# Substitutions in a nanobody against a YheU family protein

The surface this nanobody covers on its target, a YheU family protein from Gammaproteobacteria, joins two parts of the chain. The N-terminal region supplies a strand, loops and helical turns with many nonpolar side chains, while a later stretch of strand and loop adds a histidine, a leucine and acidic glutamates.

Target sequence: MSGRFVEVPHRMLPGETLDALLEAFVTRQGYDTTDTGDGMRGWVGQLKRQLERGELVIAHDLETETTEVMTLTQWRAFGRDLADDEEG

Starting nanobody: QVQLQESGGGLVQPGGSLRLSCAASGFTYITIFDYWVRQAPEKGLEWVSVIMADNGETYYADSVKGRFTVSRDNAKNTLYLQMNSLKPEDAAQYYCAKLVLGPGYSLQFVRGQGTQVTVSS

Predicted structure:
Amino acid sequence: MSGRFVEVPHRMLPGETLDALLEAFVTRQGYDTTDTGDGMRGWVGQLKRQLERGELVIAHDLETETTEVMTLTQWRAFGRDLADDEEG
Amino acid sequence: QVQLQESGGGLVQPGGSLRLSCAASGFTYITIFDYWVRQAPEKGLEWVSVIMADNGETYYADSVKGRFTVSRDNAKNTLYLQMNSLKPEDAAQYYCAKLVLGPGYSLQFVRGQGTQVTVSS
């Protein structure tokens, strides 16, 4: 966990569900997918590898009750905010 | 459709204990995790505890660590929260919540209607 966020383990998700989440992330980030469906598929493939390496996290916000993809940097930032009382 | 029903709330004195239950009914494909949140009057939701379905790992908010224990009985499809050493600041409406994969492999979030916990001297 990091702050009020819980990781949704990507290995628990069926491929279609994972693809949909990653496609939404690609769209939200504004990556260029205008060439063909291979462009979206290419980005999703790279993001899957980042998930495998732990560079991306699928996170559920326990207090807003929403689920989205975030970077490991974003994930750690939420953890530091909760530990700032200790100057961590 | 999954429905959650909390029970076990009530009035206790400071230092007392309560055990909350959350019975799940309806159809789910896979549970990802269960959790407890609470809301005091005129405040936002505050997460309390989480239990992961895949490995059974548990997490607690700092304000409840060492006093509260989350558990799940898979055979009864019921989530529990054992609350010990209750304090006035624990008084709130307590909700159970579940993140699941539903039919068609869609992520679905479900929360119950809640049960009231009141701590009064």

Numbering is sequential along each chain and follows no antibody scheme. All structures are computed, and each effect on binding is a model's judgment of the interface, with nothing measured. Each mutant is compared with its parent, the best design so far, and substitutions are always in the nanobody.

1. Is the F33→Y mutant a stronger binder than the parent, or a weaker one? A weaker one, by prediction. In CDR1, F33 rests against the target's V6 and H60. Tyrosine adds a hydroxyl that may be costly to bury there, but the mutant cannot be placed reliably on the target, so its contacts are unknown.

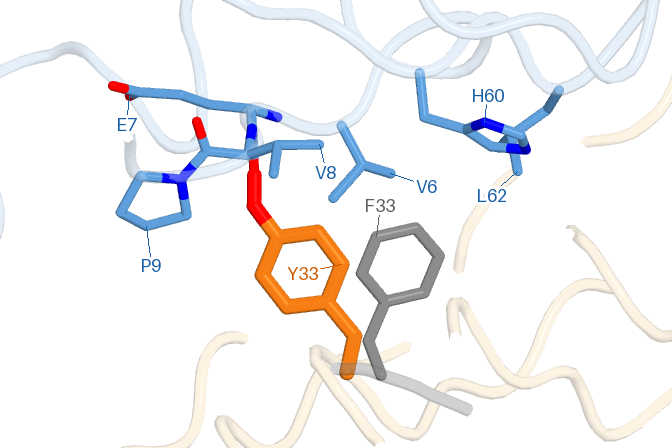
F33→Y near target V6, H60 and L62, with the old side chain in gray, the new one in orange and target residues in blue. Throughout, dashed lines are the polar contacts of just the one model drawn; some don't hold up in repeat predictions, and the text doesn't count them.

2. Is there any binding benefit from L99→R with L107→I? None; the pair is a large predicted liability. Both sit in CDR3, where L99 meets target H60 and L107 meets target L21 and T67. No dependable binding arrangement emerges. A buried charge or a differently branched side chain could each spoil the fit.

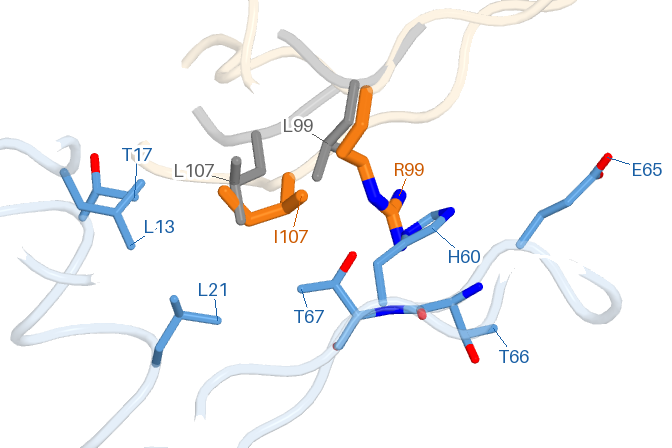
L99→R and L107→I, laid onto the parent's pose, near target L21, H60 and T67.

3. Do F33→A, M52→Y and L101→N strengthen the nanobody's hold? No, predicted binding gets weaker. A33 gives up target V6 and H60, and CDR2 residue 52 moves from target V6 to P9. In CDR3, N101 hydrogen-bonds to target T17 but loses L13. The nanobody also shifts, and its Y35 loses hydrogen bonds to target H60 and the L62 backbone. New contacts elsewhere apparently fail to compensate.

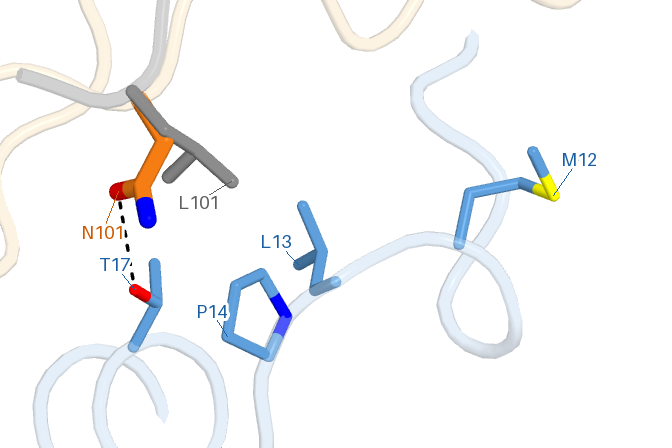
L101→N beside target L13, P14 and T17.

4. Which better describes the mutant with Y35→E, L99→S and F109→D, stronger or weaker? Much weaker, the model predicts. All three original residues touch target H60, with Y35 of CDR1 hydrogen-bonding to it. The mutant's placement is uncertain, but it plausibly suffers from stripping away that cover and bringing negative charge near target E65.

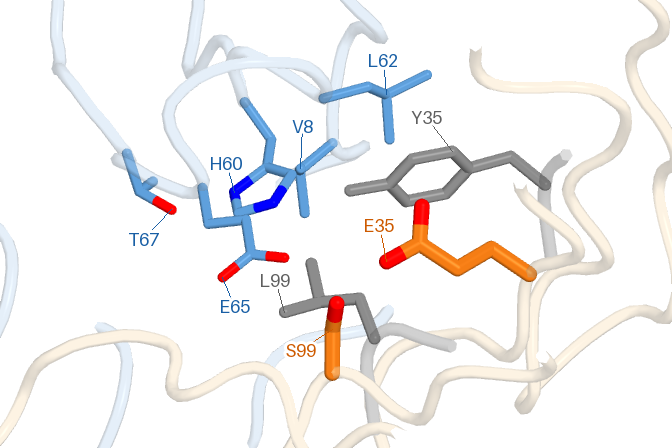
Y35→E and L99→S near target H60, L62 and E65.

5. Does binding gain anything from D54→S, Y105→F and F109→S? Yes, there is a predicted benefit, and this mutant becomes the parent. S54 in CDR2 stays against target M12. F105 in CDR3 keeps target P14 and its backbone hydrogen bond to T17, and adds E16. S109 only grazes target H60 and E65, where F109 had nestled. Removing a greasy ring from that polar spot may help, though this mutant cannot separate the three effects.

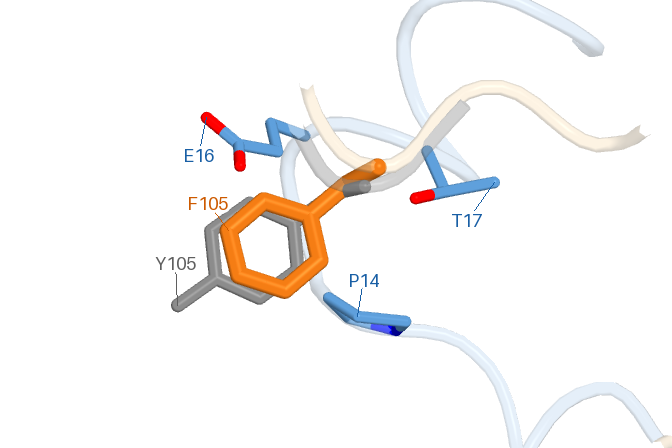
Y105→F beside target P14, E16 and T17.

6. Do F33→I, F105→L and L107→S tighten the grip? No, it is predicted to loosen. I33 retains target V6 and H60 but loses L62. L105 holds none of the ring's contacts with target P14, E16 and T17, and S107 gives up what were already light contacts. The smaller side chains probably leave too much of this surface uncovered.

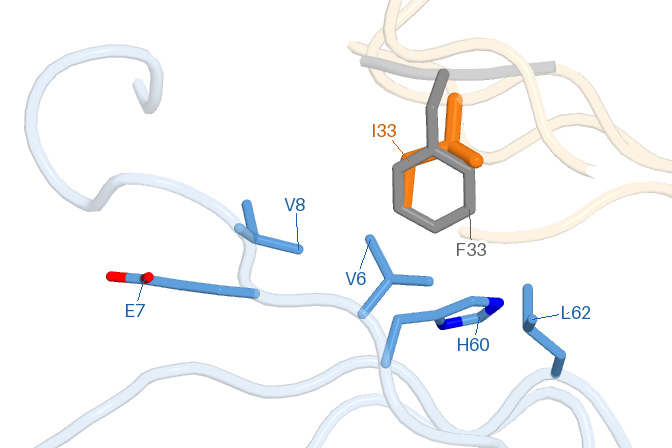
F33→I near target V6, H60 and L62.

7. Does S54→D make a stronger binder or a weaker one? A stronger one in the model, so the restored aspartate is carried forward. Either residue lies against target M12, while elsewhere the nanobody's Y35 gains a hydrogen bond to target E65. The local contacts do not explain the gain, which may be indirect.

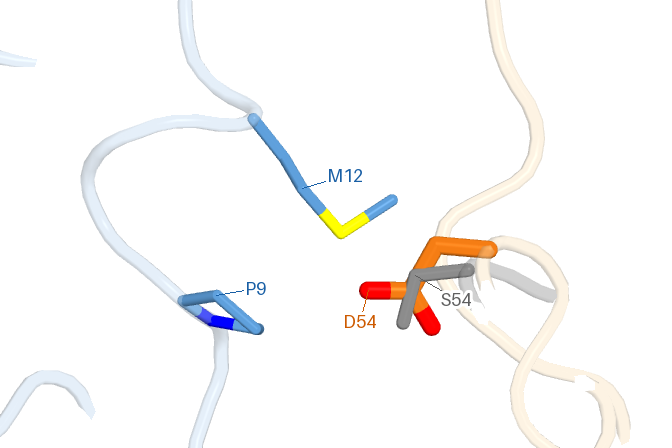
S54→D near target P9 and M12.

8. Is there a benefit from V50→Y? None; it is a predicted liability. In CDR2, V50 touches target M1, V6 and L62. Tyrosine loses M1, as do the nanobody's W47 and Y59, and its M52 comes away from target V6. The large ring seems to disturb the fit of its neighbors.

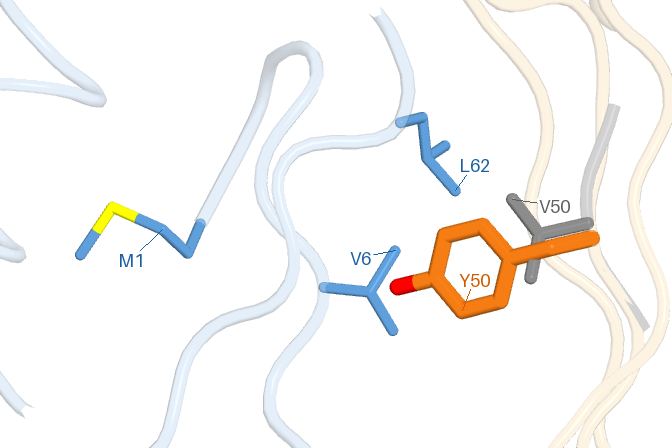
V50→Y among target M1, V6 and L62.

9. Does F105→Y strengthen the hold on the target? No, predicted binding stays roughly where it was, and the parent keeps F105. Both rings lie against target P14 and E16, with the same backbone hydrogen bond to T17. The hydroxyl appears to matter little here.

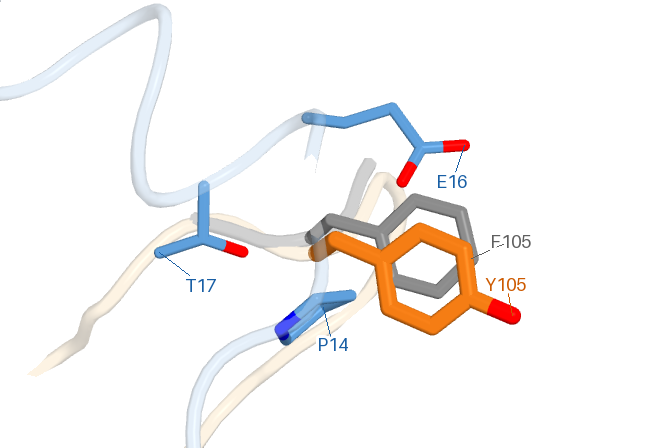
F105→Y beside target P14, E16 and T17.

10. Is the mutant with T31→Y and Y35→N stronger or weaker than the parent? Far weaker, by prediction. CDR1 residue 31 only brushes target M12 in either form. N35 still reaches target L62 but loses the hydrogen bonds to H60 and E65, and the nanobody's framework W47 lets go of target E63. The shorter reach of asparagine is the likelier cause, although it is not tested alone.

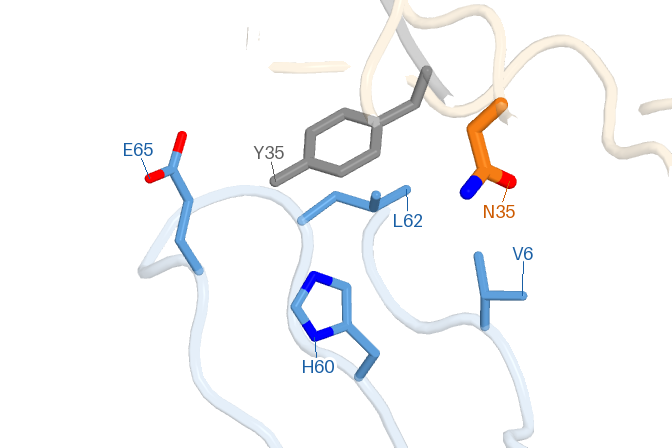
Y35→N near target H60, L62 and E65.

11. Do F105→K and S109→N bring any benefit? Yes, a predicted one, and both pass into the parent. K105 gives up target P14 but forms a salt bridge with E16 and keeps the backbone hydrogen bond to T17. N109 reaches farther than serine, hydrogen-bonding to target H60 and resting against E65. Each finds a suitable polar partner, so either could account for the gain.

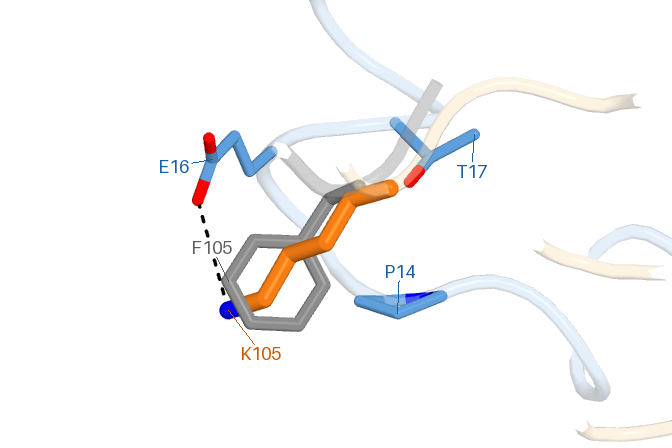
F105→K beside target P14, E16 and T17.

12. Do F33→L, G102→I and K105→Y strengthen binding? Yes, the model predicts they do, and this mutant is the new parent. L33 only skims the target, while the nanobody's I32 gains target L13 and its Y35 gains a hydrogen bond to target H60. Y105 trades the salt bridge for contact with target P14, staying against E16. I102 in CDR3 has no consistent partner. A smaller residue 33 may let its neighbors settle, or replacing glycine may stiffen the loop, but neither idea is tested separately.

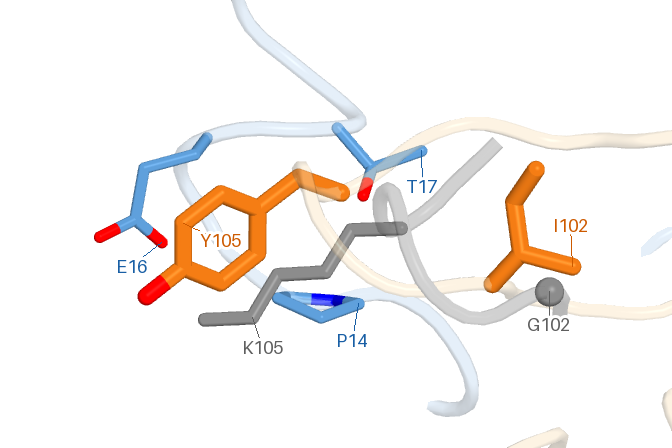
K105→Y and G102→I, shown with target P14, E16 and T17.

13. Which describes the L107→Y mutant, a stronger binder or a weaker one? A much weaker one in the prediction. L107 fits among target L13, T17, L21 and T67. Tyrosine keeps L21 and T67 and even hydrogen-bonds to the T67 backbone, but loses L13 and T17, while the nanobody's I32 also leaves target L13. A new hydrogen bond seems poor payment for a close nonpolar fit.

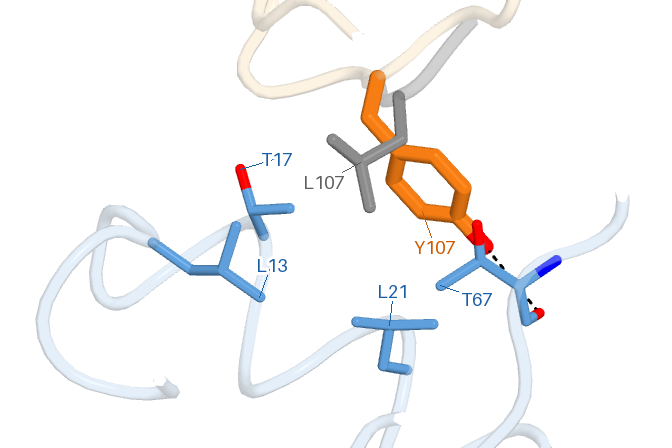
L107→Y among target L13, T17, L21 and T67.

14. Is anything gained from L33→F, D54→Y and Y105→W? No, together they carry a large predicted cost. F33 regains target V6, H60 and L62, and Y54 stays on target M12. However, W105 loses target E16, and the nanobody's I32 and L107 both lose target L13. The added bulk may favor one side of the site at the other's expense.

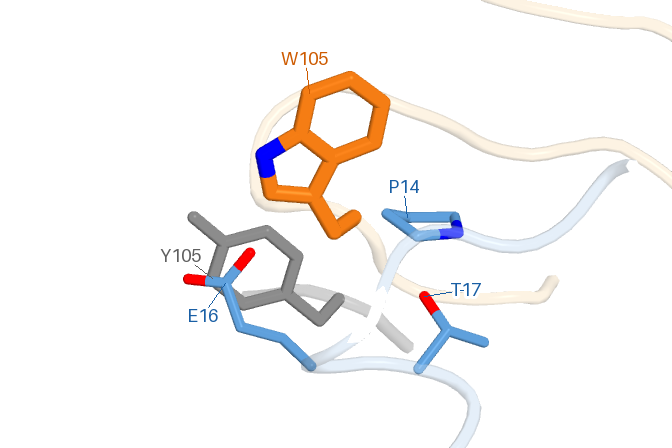
Y105→W beside target P14, E16 and T17.

15. Do I32→F, L99→S and L101→Q improve the hold? No, predicted binding falls sharply. F32 in CDR1 loses target V8, and S99 scarcely reaches target H60. Q101 hydrogen-bonds to target T17 but abandons L13 and P14, and the nanobody's Y105 detaches from target P14, E16 and T17. The leucines may be needed to seat CDR3, though the change at 32 could share the blame.

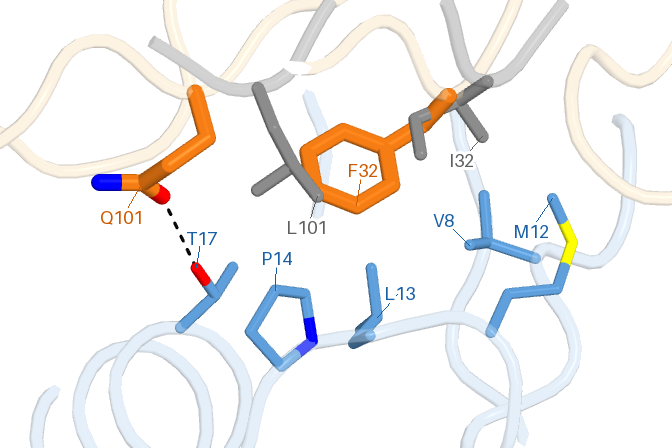
I32→F and L101→Q near target V8, M12, L13, P14 and T17.

16. Is the I30→T mutant stronger or weaker? Neither; it is predicted to bind about equally well, and the parent stays. This CDR1 position makes no lasting contact with the target as either residue, which probably explains why it tolerates a more polar side chain.

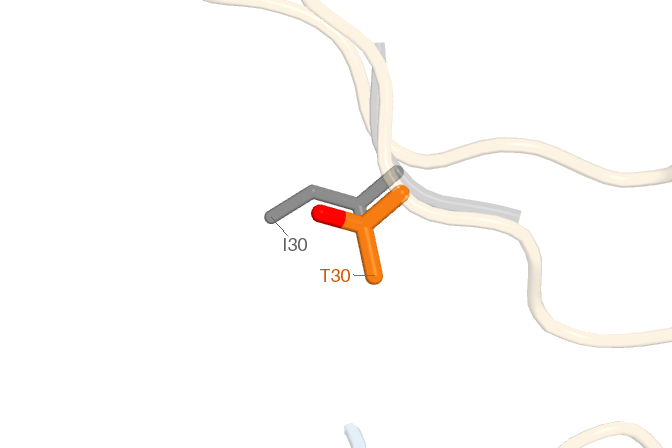
I30→T, with no target residue close enough to be drawn.

17. Does binding benefit from V50→L with L101→F? No, the model finds them a major liability. L50 adds target M1 and V6 to its contact with L62. F101, however, keeps only target P14, losing L13 and T17, and the nanobody's Y105 and L107 lose contacts too. The ring may fit poorly where leucine sat, suggesting that shape matters as well as hydrophobicity.

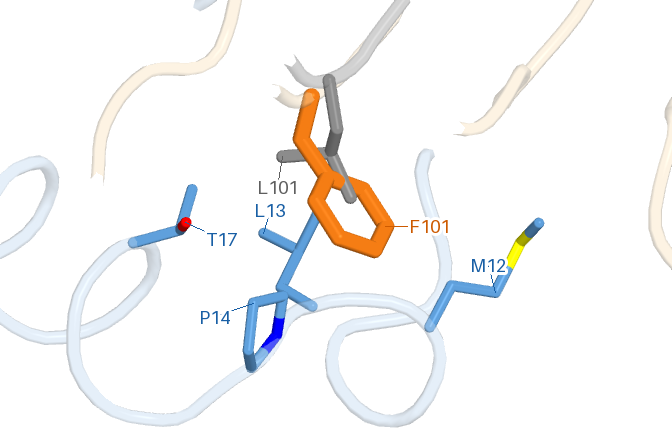
L101→F beside target L13, P14 and T17.

18. Do N55→G, V100→L and N109→H strengthen the interaction? No, it is predicted to weaken. Residue 55 in CDR2 and residue 100 in CDR3 have no regular target contact before or after. H109 still touches target H60 and E65 but lacks the hydrogen bonds N109 makes to both, and the nanobody's L107 slips off target L13. The lost bonds are a plausible cause, though the other substitutions could alter loop shape.

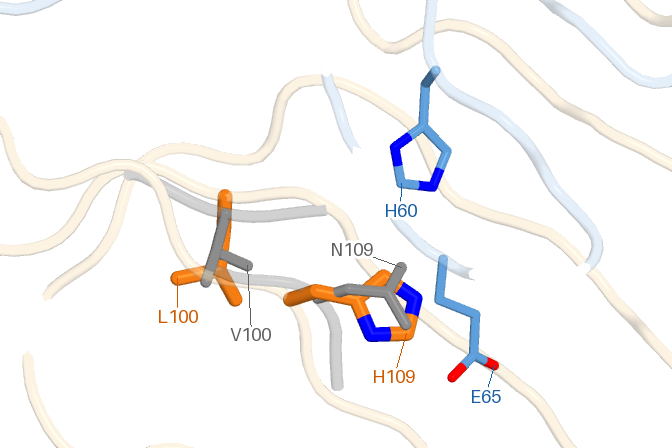
N109→H and V100→L, shown with target H60 and E65.

The best design overall is mutant 12, which is predicted to bind far better than the starting nanobody. Its net substitutions are F33→L, G102→I and F109→N, since positions 54 and 105 end as they began.

Final nanobody: QVQLQESGGGLVQPGGSLRLSCAASGFTYITILDYWVRQAPEKGLEWVSVIMADNGETYYADSVKGRFTVSRDNAKNTLYLQMNSLKPEDAAQYYCAKLVLIPGYSLQNVRGQGTQVTVSS

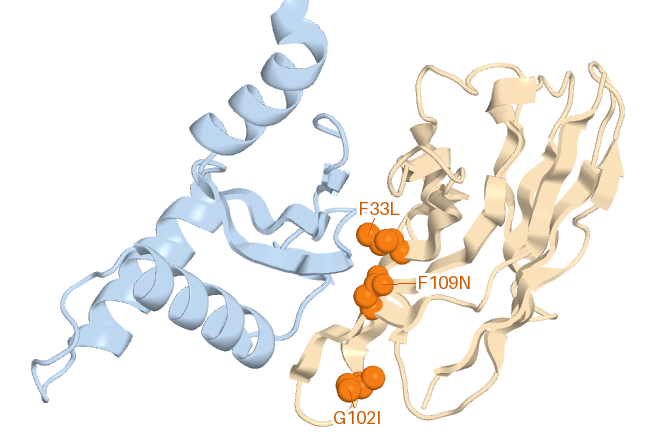
The final complex, with the target in pale blue, the nanobody in pale orange and side chains that differ from the start as orange spheres.

What does this target want from a binder? Over the patch formed by target V8, M12, L13, P14, T17 and L21, the predictions favor medium-sized aliphatic side chains, namely the nanobody's I32, L101 and L107. At the edge of that patch, nanobody position 105 does equally well with phenylalanine or tyrosine, and lysine paired with target E16 also appears in an improved mutant.

Around target H60 and E65, the predictions favor hydrogen bonds from the nanobody's Y35 and N109, with its L99 against the histidine and its framework R111 forming a salt bridge to the glutamate. The nanobody's W47 covers target M1, R4, L62 and E63, although neither it nor R111 is varied here. In CDR2, valine is preferred to tyrosine at 50, and aspartate to serine at 54. The best design has leucine at 33, a choice tested only in combination.

The predictions argue against tyrosine at nanobody positions 33, 50 and 107, and against combinations that replace Y35, make 99 or 101 polar, or put a ring at 101. An extra hydrogen bond or contact is no guarantee of better predicted binding, especially when it comes at the cost of the nonpolar fit around target L13.